Side-chain swaps in a nanobody designed against a DUF222 domain-containing protein

The site on this DUF222 domain-containing protein posed a problem of mixed chemistry. Its helices presented tryptophan, phenylalanine, methionine and leucine side chains close to several acidic residues, so a binder had to cover nonpolar surface while accommodating carboxylates that are costly to remove from water. All structures and binding outcomes described here were computed rather than measured.

Target sequence: MNFPLADLRGVVDLLGDTLGPAVGGEAQRVMSHRELVDALAVVERLGRITDAARLALAGEVGRRADSEFGDDAITAQFGCWSAQELVERTTLVSSSTARARLRDAKAITGRVTLTGQTRPAPLEHVRAALAAGRLSADALTTIVDALRPLQGRCSVDELEAAEFELVGAAVGDAEAPACGIHELKVMATTWALFLDPDGAPR

Starting nanobody (VHH): QVQLQESGGGLVQAGGSLRLSCAASGSRYRILGTGWYRQAPGKEREFVAAITFNGRTNYADSVKGRFTISRDNAKNTVYLQMNSLKPEDTAVYYCAVVVPPNPEPGYWGQGTQVTVSS

Structure prediction before any mutation:
Amino acid sequence: MNFPLADLRGVVDLLGDTLGPAVGGEAQRVMSHRELVDALAVVERLGRITDAARLALAGEVGRRADSEFGDDAITAQFGCWSAQELVERTTLVSSSTARARLRDAKAITGRVTLTGQTRPAPLEHVRAALAAGRLSADALTTIVDALRPLQGRCSVDELEAAEFELVGAAVGDAEAPACGIHELKVMATTWALFLDPDGAPR
Amino acid sequence: QVQLQESGGGLVQAGGSLRLSCAASGSRYRILGTGWYRQAPGKEREFVAAITFNGRTNYADSVKGRFTISRDNAKNTVYLQMNSLKPEDTAVYYCAVVVPPNPEPGYWGQGTQVTVSS
Repeated sequence: MNFPLADLRGVVDLLGDTLGPAVGGEAQRVMSHRELVDALAVVERLGRITDAARLALAGEVGRRADSEFGDDAITAQFGCWSAQELVERTTLVSSSTARARLRDAKAITGRVTLTGQTRPAPLEHVRAALAAGRLSADALTTIVDALRPLQGRCSVDELEAAEFELVGAAVGDAEAPACGIHELKVMATTWALFLDPDGAPR
Repeated sequence: QVQLQESGGGLVQAGGSLRLSCAASGSRYRILGTGWYRQAPGKEREFVAAITFNGRTNYADSVKGRFTISRDNAKNTVYLQMNSLKPEDTAVYYCAVVVPPNPEPGYWGQGTQVTVSS
């Protein structure tokens, strides 16, 4: 399956022609209370889907910037010192934003082995929830910040168990609503304490 | 709400053995740890043994080498095998579980009596 760049350009044009003028003319002022609350949720879902794409693309830039590629690295091809610089030049976000994207993207970027096999991302449950548009930016940061330091300090299976439950709590299901970000942070800290009791943050 | 059902207590002669069970149900989140505690008349509750979800165990010095804690994931049950029992082990034994978000034991069983006769 190819990345849908042409479709994405079409969506941007559509939103520029519809949502842009609506916001610019303050169309939200005439919405009912119910409509306004519904719109918050719909716009949030759109944001989560685009956040997933931002991270996936930043992760691919990071992968192609690896020193193993030498002169074929994307950074060399575009005259940049680092993946961070390339992201900054292309998107015009702050260096802290670019750095955070690249850091979080590593957690959800798959690897290719020497035999050409694709390995899953370090945090595959996070990657899947993000791609489905179900994970808020706050939840993503919370889970990544808690679990990334545990890599190499507990087994892969232990890390996966924590990830699975934290993602499940963050996205909820038909029987239980998603937990709030404060509770998610406490859950993540509790998991870290049990996985690495000597080094877990407080 | 997490519900805990302890079983396996009873009367046994010194040197004998008992196996306590703690079956858990109703937890929304994974039980990260299960512990056994005991309380003899007129004494404070004391730690006996604990097992984490990933199999790490810890024992009080007074029971080390005689008691073994284990977990059966298929039955969602934690066991305390108590061997070489002494009259000093006579107490009500409680299981307790740690469930996120609370990092400490937050759910307790009603207790099961263990009596070790001379």

Residues were numbered sequentially along each chain, without an antibody numbering scheme. In the starting model, all three of the nanobody's complementarity-determining regions (CDRs) reached the target's helical stretch from Glu183 to Leu195. Each trial applied one or two swaps to the current lead, meaning the best design up to that point.

Trial 1. Asn58Ser/Asn102Ser was predicted to help binding, and both swaps were carried forward. Binder position 58, in CDR2, had no consistent target contact with either side chain, while position 102, in CDR3, only grazed target Thr190 before and after. The contacts did not explain the gain from these smaller polar residues, and neither swap could be credited alone.

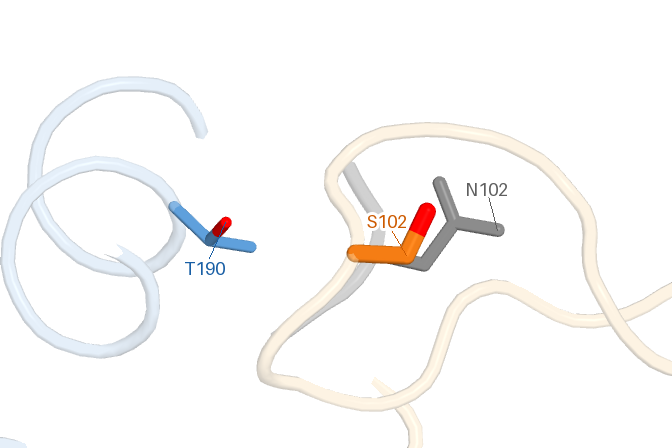
Asn102Ser near target Thr190, with the old side chain in gray, the new one in orange and the target in blue, as in all close-ups. The close-ups each come from a single predicted structure, whose polar contacts are dashed; the text follows the consensus of the predictions, so the two can differ.

Trial 2. Given Asn54Leu/Ser102His, the variant was expected to fall far short of the current lead in binding, and it was discarded. Binder Asn54, in CDR2, had rested against target Glu158 and hydrogen-bonded to it, whereas Ser102 had only brushed target Thr190. The variant could not be placed reliably on the target. Leucine offers a carboxylate no side-chain hydrogen bond, a possible cost that could not be separated from that of the histidine.

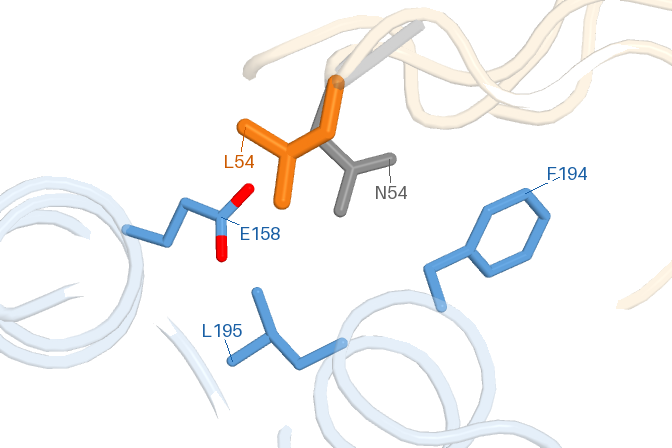
Asn54Leu, overlaid on the earlier design's pose, with target Glu158, Phe194 and Leu195.

Trial 3. Phe53Ile/Val98Ile appeared highly detrimental to predicted binding and was not kept. Binder Phe53, in CDR2, had lain against target Trp191 and Leu195, and binder Val98, in CDR3, against target Phe194. Although both positions stayed hydrophobic, no dependable bound arrangement emerged. Shape may therefore have mattered, through loss of the flat ring at 53, crowding at 98, or both.

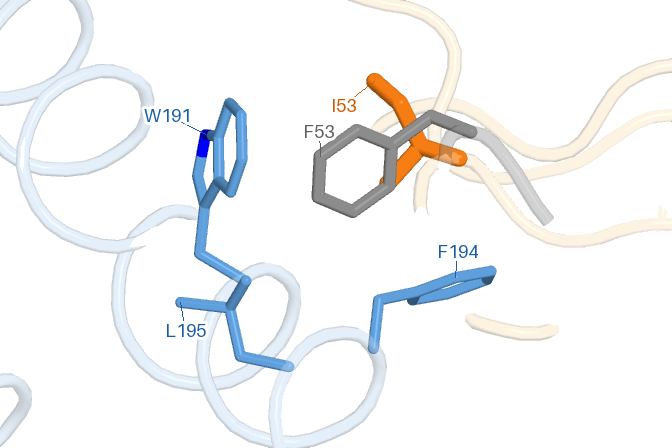
Phe53Ile, superimposed on the earlier design's pose, with target Trp191, Phe194 and Leu195.

Trial 4. After Tyr29Leu/Phe53Val, modelled binding was much weaker, and the current lead stood. Binder Tyr29, in CDR1, had spanned target Glu165, Ala169 and Met187, while Phe53 had covered target Trp191 and Leu195. The variant's placement was too uncertain to assign new contacts. Smaller aliphatic groups plausibly covered less surface than the two rings, though their separate effects were unresolved.

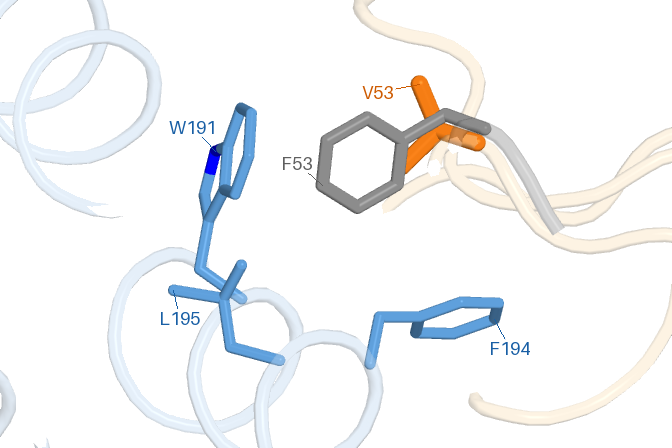
Phe53Val, laid onto the earlier design's pose, with target Trp191, Phe194 and Leu195.

Trial 5. Pro103Glu was predicted to hurt binding severely and was dropped. Binder Pro103, in CDR3, had sat against target Thr190, and the glutamate variant gave no convincing complex. Removing proline may have loosened the loop, and an added negative charge may have been unwelcome near an acidic target.

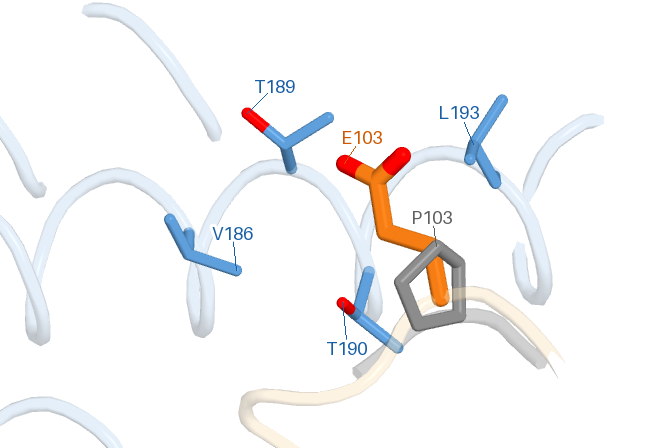
Pro103Glu with target Val186, Thr189, Thr190 and Leu193.

Trial 6. With Asn54Pro, the variant was expected to surpass the current lead in binding, and it took over that role. Binder Asn54 had hydrogen-bonded to target Glu158. Proline gave up that bond but stayed against Glu158 and also reached target Leu195. Elsewhere, binder Phe53 gained contact with target Ala161, and binder Tyr29 lost contact with target Ala169. Added nonpolar contact and a stiffer CDR2 may have outweighed the missing bond.

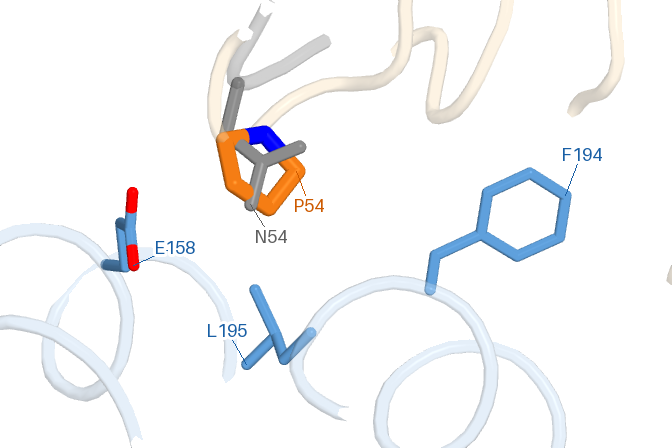
Asn54Pro with target Glu158, Phe194 and Leu195.

Trial 7. Gly33Glu/Phe53Tyr appeared beneficial to computed binding, and both swaps entered the current lead. Binder Gly33, in CDR1, had scarcely reached target Phe194, whereas glutamate lay against that ring and formed a salt bridge with target Arg202. Binder Tyr53 retained the phenylalanine's contacts with target Glu158, Ala161 and Trp191 but lost Leu195. In addition, binder Arg28 gained a salt bridge with target Asp173, and binder Arg30 and Pro100 reached target Ala161 and Trp191, respectively. New charge pairing alongside a preserved aromatic ring was a plausible explanation, although this trial did not separate the swaps.

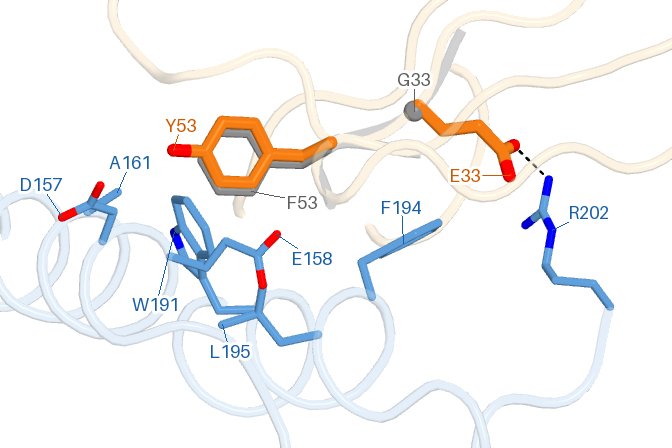
Gly33Glu/Phe53Tyr with target Asp157, Glu158, Ala161, Trp191, Phe194, Leu195 and Arg202.

Trial 8. Predicted binding after Arg30Tyr was far weaker, so arginine was retained. Binder Arg30, in CDR1, had lain along target Ala161, Glu165 and Trp191, with its backbone hydrogen-bonded to Glu165. The tyrosine variant had no well-defined position on the target. A rigid, neutral ring may have suited this spot less than a flexible, positively charged chain.

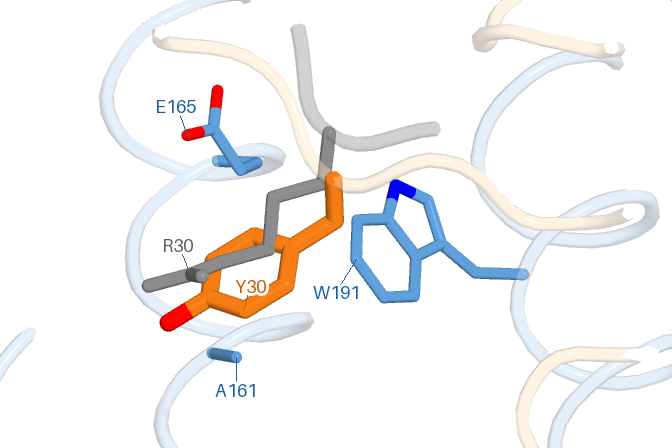
Arg30Tyr with target Ala161, Glu165 and Trp191.

Trial 9. Arg30Leu/Ser102Arg seemed to hurt modelled binding greatly and was rejected. It shortened and neutralized the binder side chain beside target Ala161, Glu165 and Trp191, and put a large cation where serine had skimmed target Thr190. No trustworthy complex was obtained, and either swap could have contributed.

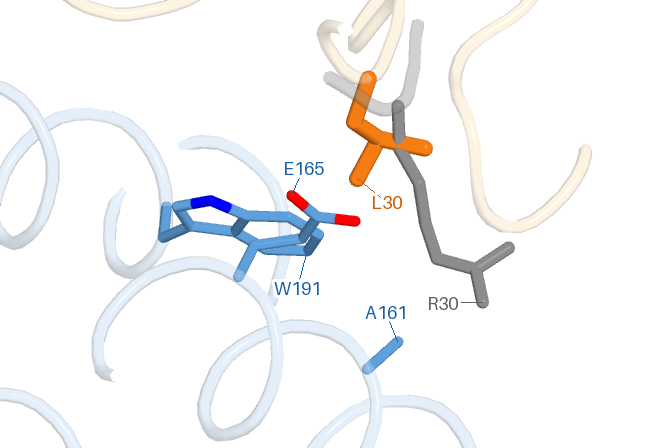
Arg30Leu with target Ala161, Glu165 and Trp191.

Trial 10. Given Val98Pro/Ser102Ile, the variant was expected to bind far less well than the current lead, and it was set aside. Binder Val98 had contacted target Phe194, and Ser102 had lightly touched target Thr190, but the new residues could not be located with confidence. Proline removes a backbone hydrogen-bond donor and isoleucine adds branched bulk, so either might have distorted CDR3.

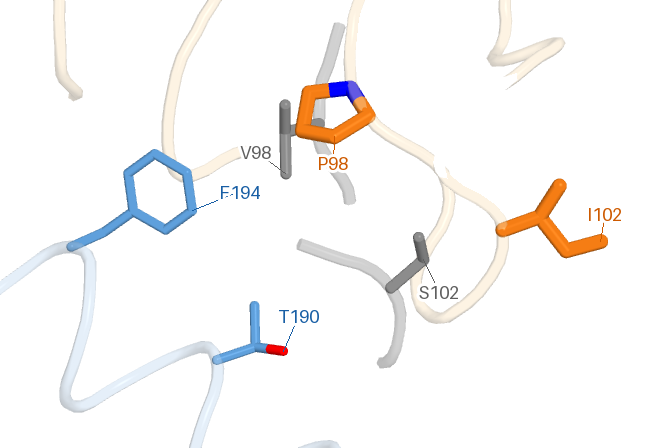
Val98Pro/Ser102Ile, overlaid on the earlier design's pose, with target Thr190 and Phe194.

Trial 11. Arg30Leu/Tyr53Phe appeared detrimental to predicted binding and was not adopted. Binder Leu30 kept the backbone hydrogen bond to target Glu165 and the contacts with Glu165 and Trp191, but lost Ala161. Binder Phe53 met target Glu158, Ala161 and Trp191, just as tyrosine had. The decline could have reflected loss of arginine's reach and charge, of the tyrosine hydroxyl, or of both. Because Leu30 allowed a defined complex here, Ser102Arg may have contributed to the larger loss in trial 9.

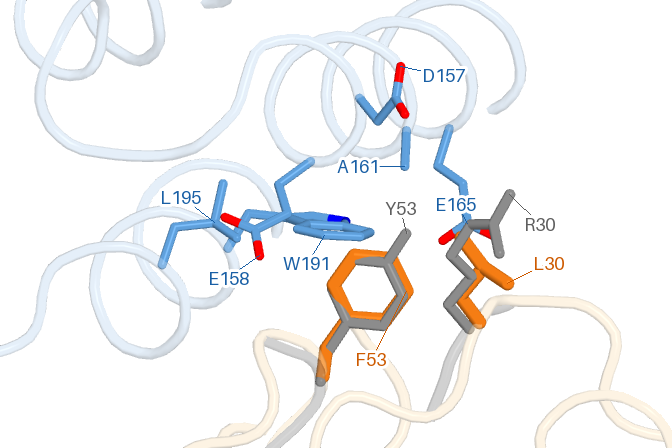
Arg30Leu/Tyr53Phe with target Asp157, Glu158, Ala161, Glu165, Trp191 and Leu195.

Trial 12. After Pro54Lys, computed binding was weaker, and proline stayed. The lysine preserved contact with target Glu158 and Leu195, adding a salt bridge to the former and a hydrogen bond to the backbone of the latter. However, binder Tyr53 lost contact with target Ala161. The new polar bonds may not have repaid the cost of desolvating lysine and relaxing the loop.

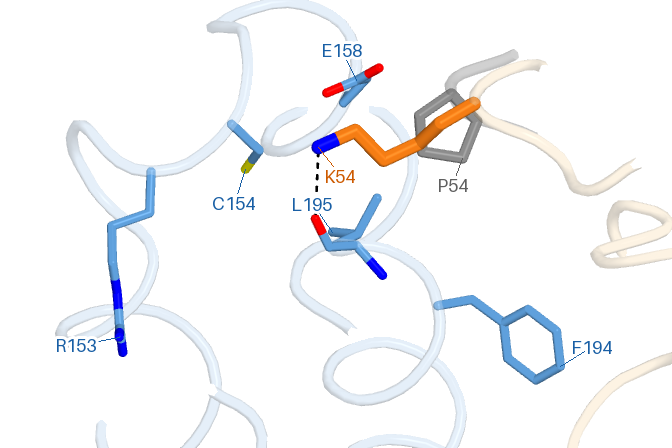
Pro54Lys with target Arg153, Cys154, Glu158, Phe194 and Leu195.

Trial 13. Arg28Phe was predicted to hurt binding badly and was discarded. Binder Arg28, in CDR1, had formed a salt bridge with target Asp173, in a loop that also held Glu175. The variant could not be positioned reliably. Phenylalanine cannot pair with a carboxylate, which suggested that this acidic loop favored a cation over a nonpolar ring.

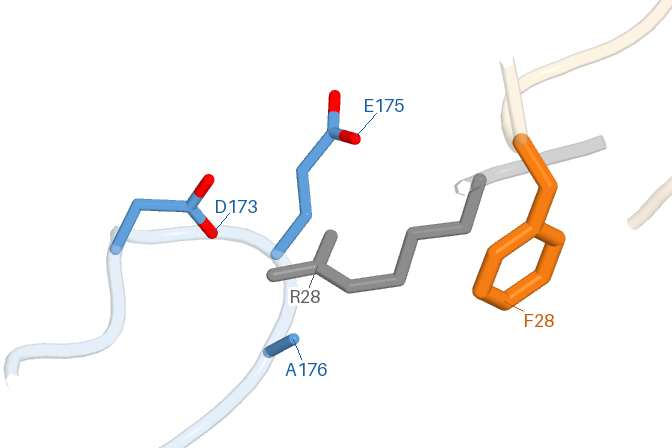
Arg28Phe with target Asp173, Glu175 and Ala176.

Trial 14. With Tyr29Asn/Pro54His, expected binding fell far below that of the current lead, which remained in place. Binder Tyr29 had rested on target Glu165 and Met187, and binder Pro54 on target Glu158 and Leu195. No clear binding mode was found for the variant. Asparagine offers much less nonpolar surface than tyrosine, and histidine lacks proline's backbone restraint, so either could have been responsible.

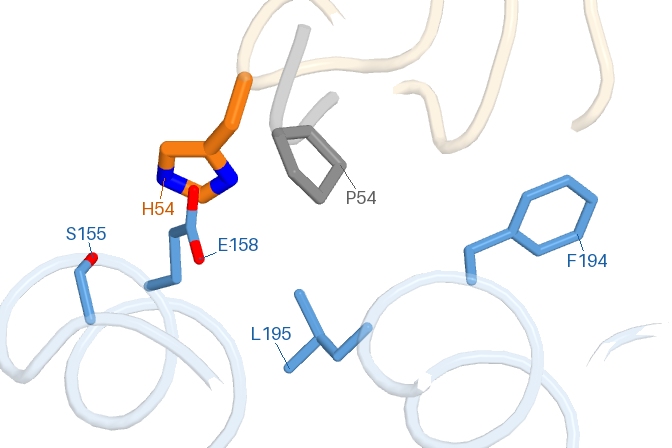
Pro54His, superimposed on the earlier design's pose, with target Ser155, Glu158, Phe194 and Leu195.

Trial 15. Pro54Asn appeared strongly detrimental to modelled binding and was not kept. Restoring the original asparagine recovered the hydrogen bond to target Glu158 but gave up contact with target Leu195. In CDR1, binder Arg28 exchanged its salt bridge with target Asp173 for contact with Ala176, and binder Arg30 lost its packing against target Ala161 and Glu165. These changes in another loop suggested that proline helped to seat the nanobody as a whole.

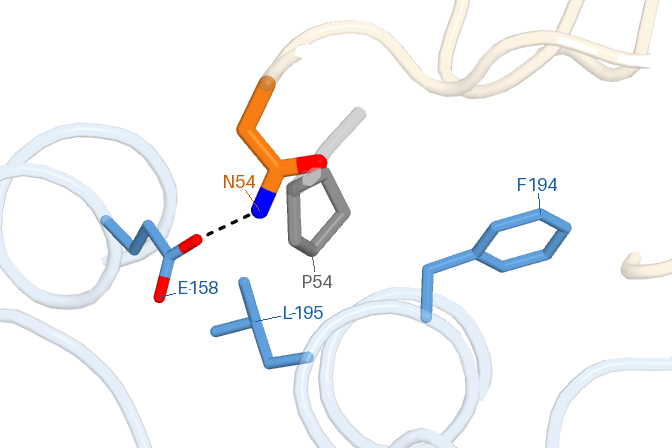
Pro54Asn with target Glu158, Phe194 and Leu195.

The best design overall came from trial 7 and carried Gly33Glu/Phe53Tyr/Asn54Pro/Asn58Ser/Asn102Ser. It was predicted to bind far better than the starting nanobody, although its interface was modelled with only moderate confidence.

Final sequence: QVQLQESGGGLVQAGGSLRLSCAASGSRYRILETGWYRQAPGKEREFVAAITYPGRTSYADSVKGRFTISRDNAKNTVYLQMNSLKPEDTAVYYCAVVVPPSPEPGYWGQGTQVTVSS

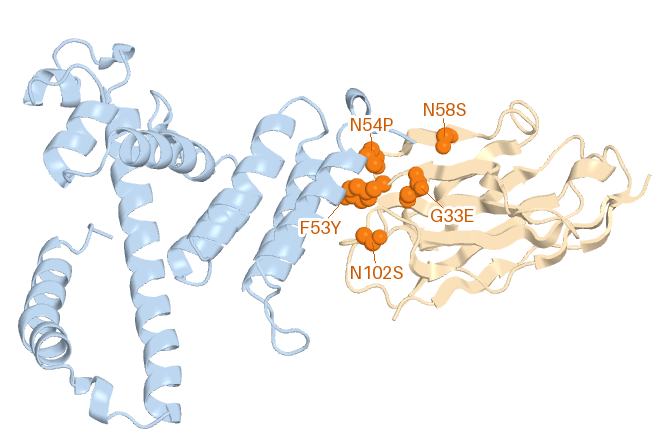
The whole final complex, with the target in pale blue, the binder in pale orange and the side chains that differ from the start as orange spheres.

Taken together, the predictions favored a binder that covered the target's helical patch with closely fitting nonpolar groups. Binder Leu32 lay across target Thr190, Trp191 and Phe194, and binder Thr52 and Val98 also met Phe194. Binder Pro100 and Pro101 together covered target Glu183, Val186, Met187 and Trp191, with a backbone hydrogen bond from Pro101 to target Thr190. Of these binder residues only Val98 was varied, so the case for the others rested on contacts alone. Aromatic rings were favored at binder positions 29 and 53, on the evidence of paired swaps. The clearest preference was for proline at 54, beside target Glu158 and Leu195, where it outperformed both asparagine and lysine despite their polar bonds.

Around that patch, the predictions favored complementary charge: arginine at binder position 28 for target Asp173, arginine at 30 alongside target Glu165 and Trp191, and, less certainly, glutamate at 33 for target Arg202. Serine was retained at binder positions 58 and 102, though neither was tested alone. The predictions argued against phenylalanine at 28, tyrosine at 30 and glutamate at 103. More tentatively, they argued against leucine at 30, nonaromatic residues at 29 or 53, replacement of Val98 and bulky side chains at 102.